# Substitutions in a minibinder against an acyl-CoA thioesterase-like domain

A phenylalanine on an edge strand marks this site, which lies on an acyl-CoA thioesterase-like C-terminal domain-containing protein from Alphaproteobacteria. All structures and binding effects were computed, not measured.

Target: MRDGMRIRVVEAEFFSGGISMARASCQLLRKTQNPDGNVWSPPNWDAPKPAEIPKPTDPRLGMNGKWATRPIVGHMGSLGPRRLWMSEVRELVAGVAMTPFVHVATGADFASPFANAGDQGLGYINSDVTIYLHRLPVTEWIGFEVVNHHATDGVAIGECWLYDEQGPIGTATVAALAQRKPMANPSKR

Starting 92-residue binder: MADFEIKDRIIFIDDDDDDDDTIKDYIVKSEDMPEIKEDSIRSLIIYAINLVIEKAAAVDDDDDDDTIDLNNDKTLDDWAVILTLQLLIDDS

Co-folded model of the target and the binder:
Amino acid sequence: MRDGMRIRVVEAEFFSGGISMARASCQLLRKTQNPDGNVWSPPNWDAPKPAEIPKPTDPRLGMNGKWATRPIVGHMGSLGPRRLWMSEVRELVAGVAMTPFVHVATGADFASPFANAGDQGLGYINSDVTIYLHRLPVTEWIGFEVVNHHATDGVAIGECWLYDEQGPIGTATVAALAQRKPMANPSKR
Amino acid sequence: MADFEIKDRIIFIDDDDDDDDTIKDYIVKSEDMPEIKEDSIRSLIIYAINLVIEKAAAVDDDDDDDTIDLNNDKTLDDWAVILTLQLLIDDS
Repeated sequence: MRDGMRIRVVEAEFFSGGISMARASCQLLRKTQNPDGNVWSPPNWDAPKPAEIPKPTDPRLGMNGKWATRPIVGHMGSLGPRRLWMSEVRELVAGVAMTPFVHVATGADFASPFANAGDQGLGYINSDVTIYLHRLPVTEWIGFEVVNHHATDGVAIGECWLYDEQGPIGTATVAALAQRKPMANPSKR
Repeated sequence: MADFEIKDRIIFIDDDDDDDDTIKDYIVKSEDMPEIKEDSIRSLIIYAINLVIEKAAAVDDDDDDDTIDLNNDKTLDDWAVILTLQLLIDDS
């Protein structure tokens, strides 16, 4: 057993005008070997591969080109099971190919609208998101399965299980606040 | 975005209770940024995390006489990841 070999932490804090505006932390856990024996887990996600699913024609499913999606069951805001494949299509740095980490980090924000949208649309904005990955995705495609939405007095928790084309990779949990409705055109309505 | 600064930190956690953690600090200034496709605080902080996470993952285990692999560069493939992004929510 060697010091600092199994756990590392990366932190970032964003300042504008000397004022802290955002924080990020990333814990790294070194992969080794599973212990002997078995632990129960739910069945693997039995879903078609992204390549087997027709590209949707409704631009709302991809946030007007921000995301590529391949719906499996349900849709954002439907009252029932919701599963899809999503890929962040925008490069983080112009002209630089995205790595698996960048894909999942830039895509993690999708968990909030996917878990927290209801039949009247998305009424929440996220205050934070945490993703727990026991491994990085093998391709740009990340599967989202909504497993939780609960809310009390304008505070919601949404949760998705995360998958790649080879199986489960982790979870995303989002804390969100009820959104005040914008005044788009107060002189007409 | 106006002038900004991102302060990054890498912490090597000691699994033994007796040892101090090793800490490395970095600063990313707005003037040193490459072209980011979406100019948002979220994209900028993800860039900063990604920049130092590769450094943190690549640091060799070689401070100890019992090094694991003399020719093995560490990558994120060897690591599971727990990422938290905390963004302030404006009232707009």

That phenylalanine, target Phe14, met the binder's N-terminal segment and helix. The binder's first strand paired with target residues 9–15, and its C-terminal strand ran between target residues 21–31 and 127–133. Each design substituted binder residues in the running best, initially the starting sequence, and was ranked against it.

## Arg9→Tyr, Asp61→Leu

Arg9 paired through its backbone with target Glu11, and loop residue Asp61 touched target Met5. The design ranked lower. Leu61 still met Met5, but Tyr9 had no steady contact and two other backbone hydrogen bonds disappeared, suggesting weakened strand pairing.

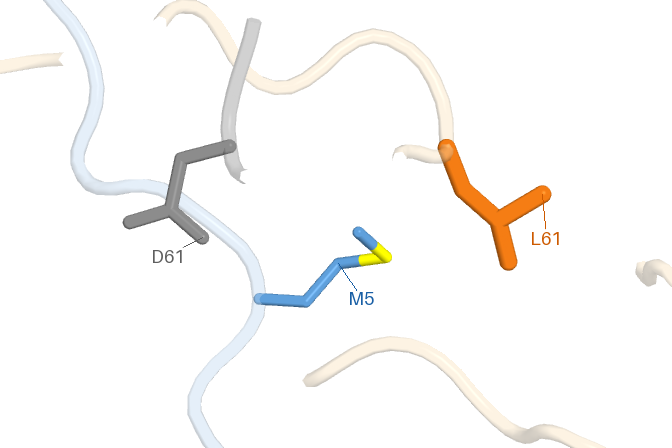
Asp61→Leu beside target Met5, with the old side chain gray (overlaid on the new pose), the new one orange and target residues blue. Each close-up shows one of several predicted models, with close polar atoms joined by dashes; a bond that most other predictions lack is treated as absent in the text.

## Phe4→Met, Asp90→Glu

Among the loop residues, Phe4 lay against target Phe14, while Asp90 grazed target Ile125. This pair ranked lower. Met4 still reached Phe14, but binder Ile6 no longer did, and Glu90 made no steady contact. Poorer coverage of the ring may have contributed.

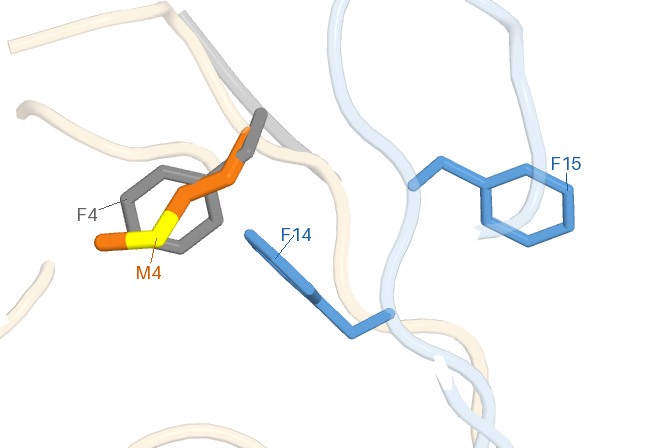
Phe4→Met near target Phe14 and Phe15.

## Ile6→Leu, Glu35→Met, Leu83→Thr, Gln86→Leu

Ile6 touched target Phe14, and Glu35 bonded to target Ala94. In the C-terminal strand, Leu83 met target Phe101, Ala105 and Ile131, and Gln86 met target Asp128. The result ranked far lower. Leu6 and Met35 disengaged, Leu86 kept only its backbone bond, and Thr83 lost packing against Ala105 and Ile131. Several losses probably added up.

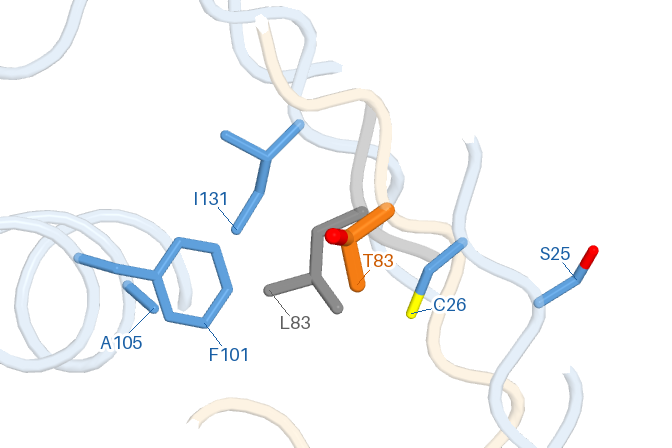
Leu83→Thr among target Cys26, Phe101, Ala105 and Ile131.

## Ala80→Tyr, Leu85→Tyr

On the same strand, Ala80 contacted target His134, and Leu85 target Ala24 and Val129. The double tyrosine design ranked far lower. Those contacts persisted and Tyr80 added target Lys31 and Arg135, so the contacts do not explain the drop.

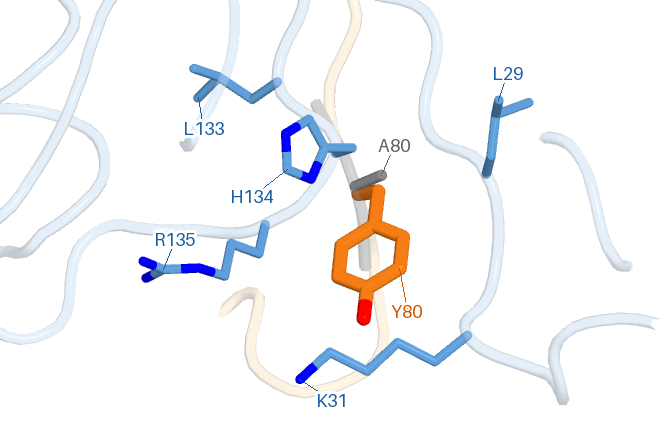
Ala80→Tyr near target Lys31, His134 and Arg135.

## Asp15→Leu, Val81→Thr, Ile82→Met, Ile89→Val

Asp15 formed a salt bridge with target Arg6. Val81 touched target Phe101, Ile82 touched target Gln27, Leu29 and Tyr132, and Ile89 had no steady partner. The combination ranked lower. Met82 kept its partners and Val89 reached target Met21, but the bridge was gone and Thr81 placed a hydroxyl among nonpolar groups, both plausible costs.

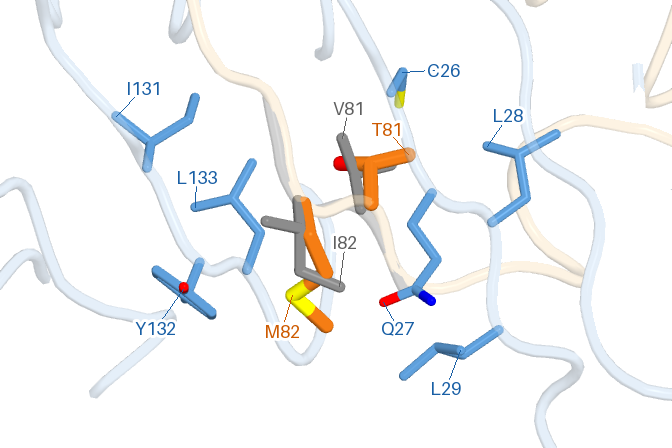
Val81→Thr and Ile82→Met near target Cys26, Leu28, Leu29 and Tyr132.

## Asp15→Thr, Ala80→Ile, Ile82→Leu, Gln86→Trp

Asp15 paired with target Arg6, while strand residues Ala80, Ile82 and Gln86 met target His134, Tyr132 and Asp128, respectively. These substitutions ranked lower. Ile80 and Trp86 broadened their contacts, perhaps too little to offset the lost salt bridge and Leu82's lost packing against target Gln27.

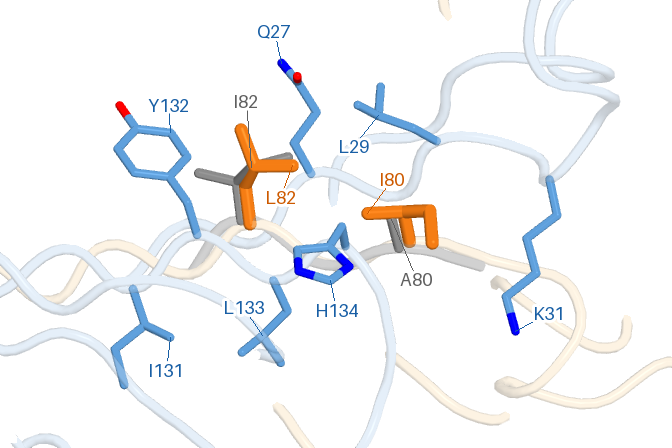
Ile82→Leu and Ala80→Ile near target Gln27, Leu29, Tyr132 and His134.

## Lys74→Ala, Leu85→Lys

Loop residue Lys74 sat near the like-charged target Arg30, and Leu85 rested on target Ala24 and Val129. The design ranked about level and was not kept. Ala74 removed the charge pairing, and Lys85 bridged to target Asp109, possibly just compensating for lost nonpolar packing.

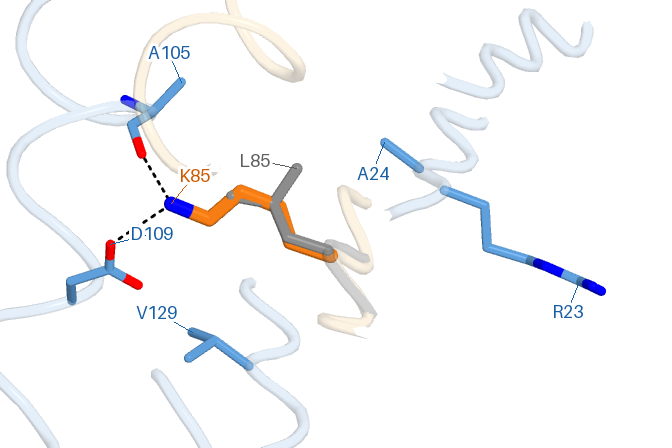
Leu85→Lys near target Ala105, Asp109 and Val129.

## Lys37→Phe, Leu83→Phe

Loop residue Lys37 touched target Glu91 and Ala94, and Leu83 occupied the pocket beside target Phe101. The aromatic pair ranked lower. Both rings found additional partners, but the first strand lost three backbone bonds, suggesting that the bulk disturbed the fit elsewhere.

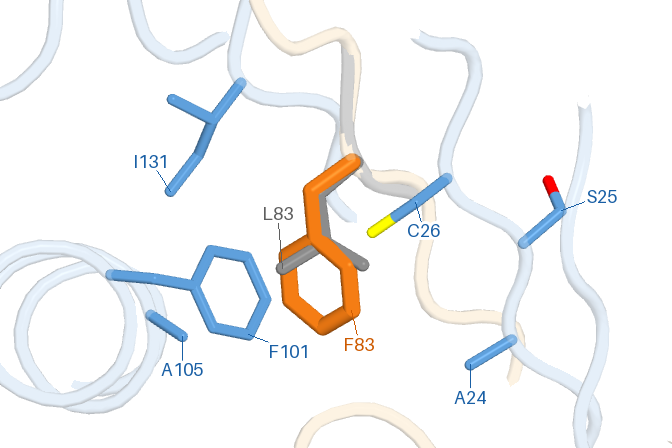
Leu83→Phe among target Ala24, Cys26, Phe101 and Ala105.

## Ile36→Met, Ile41→Val, Ala56→Gln, Ala57→Asp

Ile36 contacted target Leu92 and Val93. In the helix, Ile41 met target Phe14 and Met21, Ala56 bonded to target Arg8, and Ala57 brushed it. This set ranked lower. Val41 kept its partners, but Met36 lost Val93, Gln56 lost the bond and Asp57 disengaged, which may have loosened the helix.

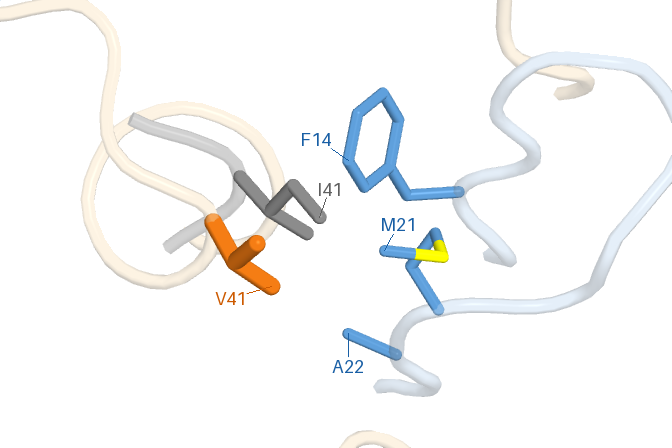
Ile41→Val near target Phe14 and Met21.

## Asp8→Ala, Glu38→Ile, Ile45→Phe, Ile89→Gly

Strand residue Asp8 grazed target Glu11 and Ala12, and loop residue Glu38 bridged to target Arg90. Helical Ile45 covered target Ala12 and residues 22–24, while Ile89 had no steady partner. The design ranked higher and became the running best.

Ala8 settled against Ala12, Ile38 lay along target residues 90–92, and Phe45 extended to target Glu13 and Phe14. Gly89 remained unengaged. Removing an acid near Glu11 may have helped, though no substitution was isolated.

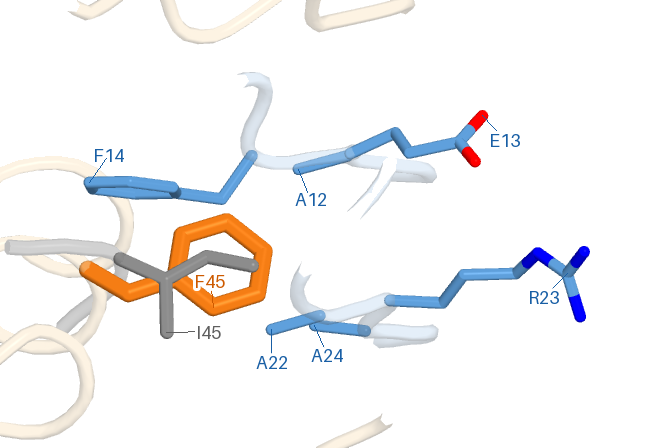
Ile45→Phe among target Ala12, Phe14, Ala22 and Ala24.

## Arg9→Met, Leu83→Pro

Arg9 and Leu83 paired through their backbones with target Glu11 and Ile131, respectively. The new design ranked far lower. Both pairings persisted, leaving the drop unexplained by these contacts, although proline lacks an amide hydrogen and generally strains strands.

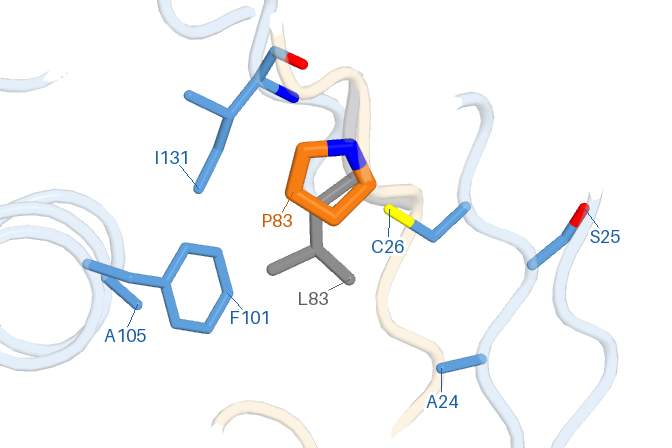
Leu83→Pro near target Cys26, Phe101 and Ile131.

## Ile49→Tyr, Val81→Phe

Helical Ile49 and strand residue Val81 both touched target Phe101. Enlarging them gave a design that ranked lower. Tyr49 left Phe101 and bonded to the backbone of target Val10 and Cys26, while Phe81 added Cys26 and target Leu136. Two added rings may have crowded the core.

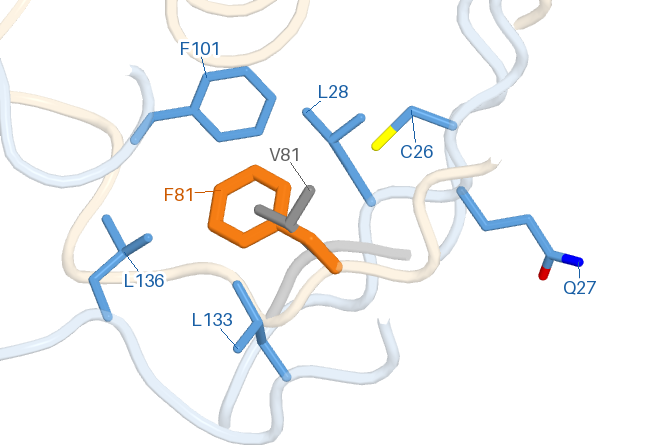
Val81→Phe among target Cys26, Leu28, Phe101 and Leu136.

## Phe4→Asn, Ile11→Tyr, Ile82→Lys, Leu85→Arg

Phe4, Ile11 and Ile82 made nonpolar contacts with target Phe14, Val9 and Leu29, respectively, and Leu85 paired with target Val129. This variant ranked far lower. It could not be placed reliably on the target, perhaps because several hydrophobic anchors became more polar at once.

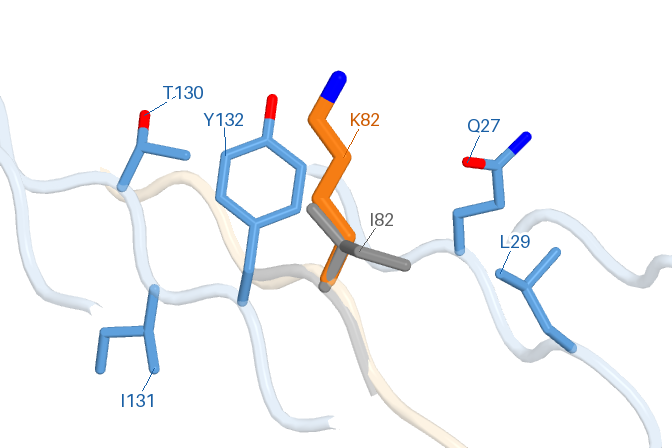
Ile82→Lys with target Gln27, Leu29 and Tyr132.

## Ala8→Tyr, Glu35→Leu, Leu44→Trp, Ala57→Gln

Ala8 touched target Ala12 and Glu35 target Ala94. In the helix, Leu44 met target Phe14, and Ala57 skimmed target Arg8. Together the substitutions ranked far lower. These partners were retained and Gln57 bonded to Arg8, so the contacts offer no clear explanation.

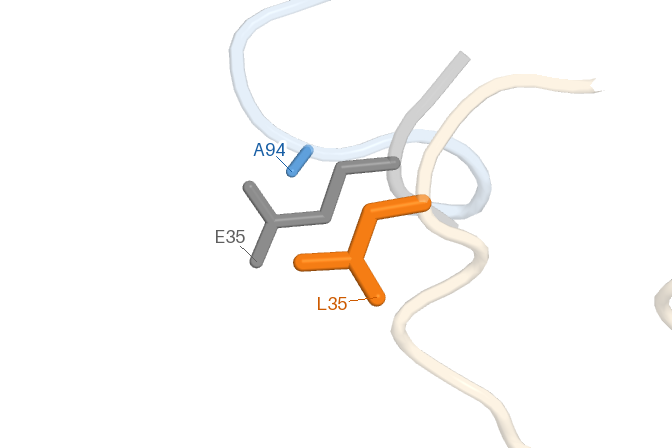
Glu35→Leu beside target Ala94.

## Ile38→Asp, Phe45→Ser

Ile38 lay along target residues 90–92, and Phe45 spanned target residues 12–14 and 22–24. The pair ranked higher and was carried forward as the running best.

Asp38 restored a salt bridge to target Arg90, and Ser45 touched only Phe14. Binder Ile49 now covered much of the ring's former patch, and binder Tyr47 gained target Met98 and Val102. The helix may have reseated favorably, though neither substitution can be credited alone.

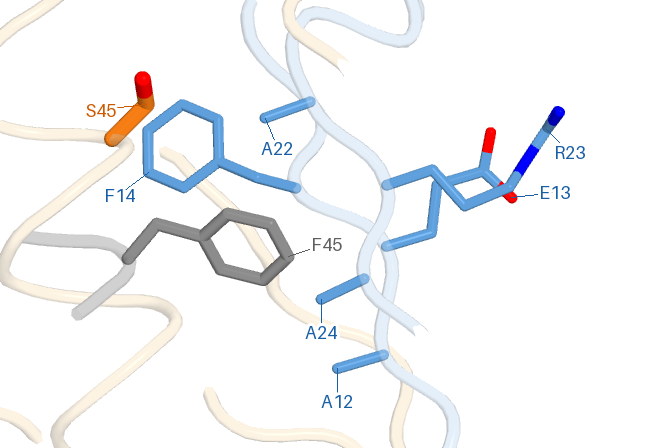
Phe45→Ser near target Ala12, Phe14 and Ala22.

## Ala57→Arg, Asp77→Glu, Ile82→Leu, Gln86→Leu

Ala57, Asp77 and Gln86 bonded through their backbones to target Arg8, Lys31 and Arg23, respectively, while Ile82 covered target Leu29 and Tyr132. The design ranked far lower. Those contacts survived, but binder Asn50 and Glu54 lost hydrogen bonds to target Thr106 and Thr99, hinting at a displaced helix.

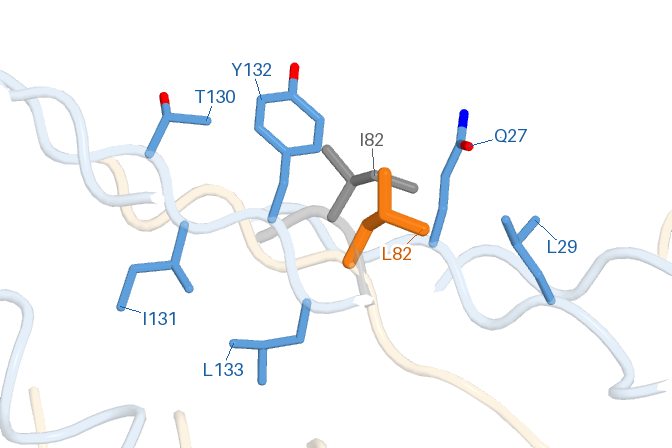
Ile82→Leu near target Gln27, Leu29 and Tyr132.

## Asp38→Arg, Asp61→Asn

These loop aspartates bridged to target Arg90 and Arg2, respectively. The ranking was essentially unchanged, and the running best stayed. Asn61 disengaged, while Arg38 bridged to target Glu88 despite lying near Arg90, suggesting that this mixed-charge patch accepts either sign.

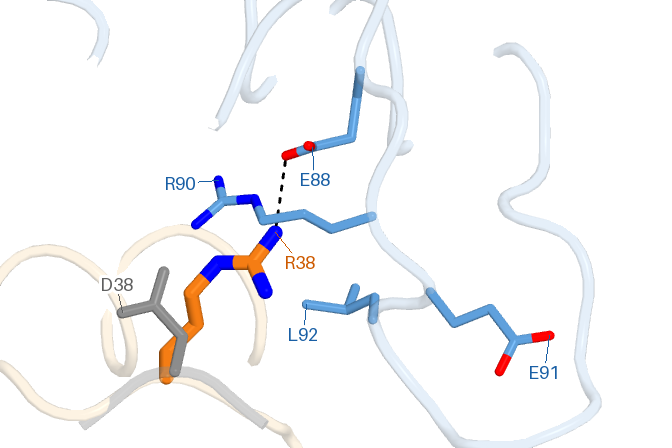
Asp38→Arg near target Glu88 and Arg90.

## The final design and what the target favors

The best design carried Asp8→Ala, Glu38→Asp, Ile45→Ser and Ile89→Gly. It ranked far higher than the start, with a confidently predicted interface.

Final binder: MADFEIKARIIFIDDDDDDDDTIKDYIVKSEDMPEIKDDSIRSLSIYAINLVIEKAAAVDDDDDDDTIDLNNDKTLDDWAVILTLQLLGDDS

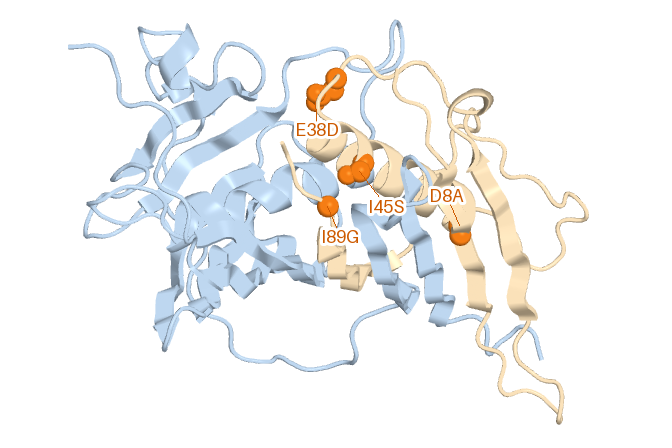
The final complex, with the target pale blue, the binder pale orange and side chains differing from the start as orange spheres.

The predictions favor two binder strands with intact backbone pairing, spanning residues 5–13 and 78–89. Binder Phe4, Ile6 and Ile41 covered target Phe14, while Ile53, Leu76 and Val81 surrounded target Phe101. Aliphatic side chains appeared to suit the C-terminal strand: every design replacing Val81, Ile82 or Leu83 ranked lower, though always alongside other substitutions.

Around this core, the models favor a small binder residue at position 8, Arg42 opposite target Asp109, and hydrogen-bonding groups at 50 and 54 facing target Thr106 and Thr99. Binder positions 38 and 45 accepted varied chemistry, with aspartate and serine the best-ranked pairing. The predictions argue against proline within the strand, polar replacements for nonpolar anchors, and aromatic bulk at binder positions 80–86, where extra contacts repeatedly accompanied lower ranks.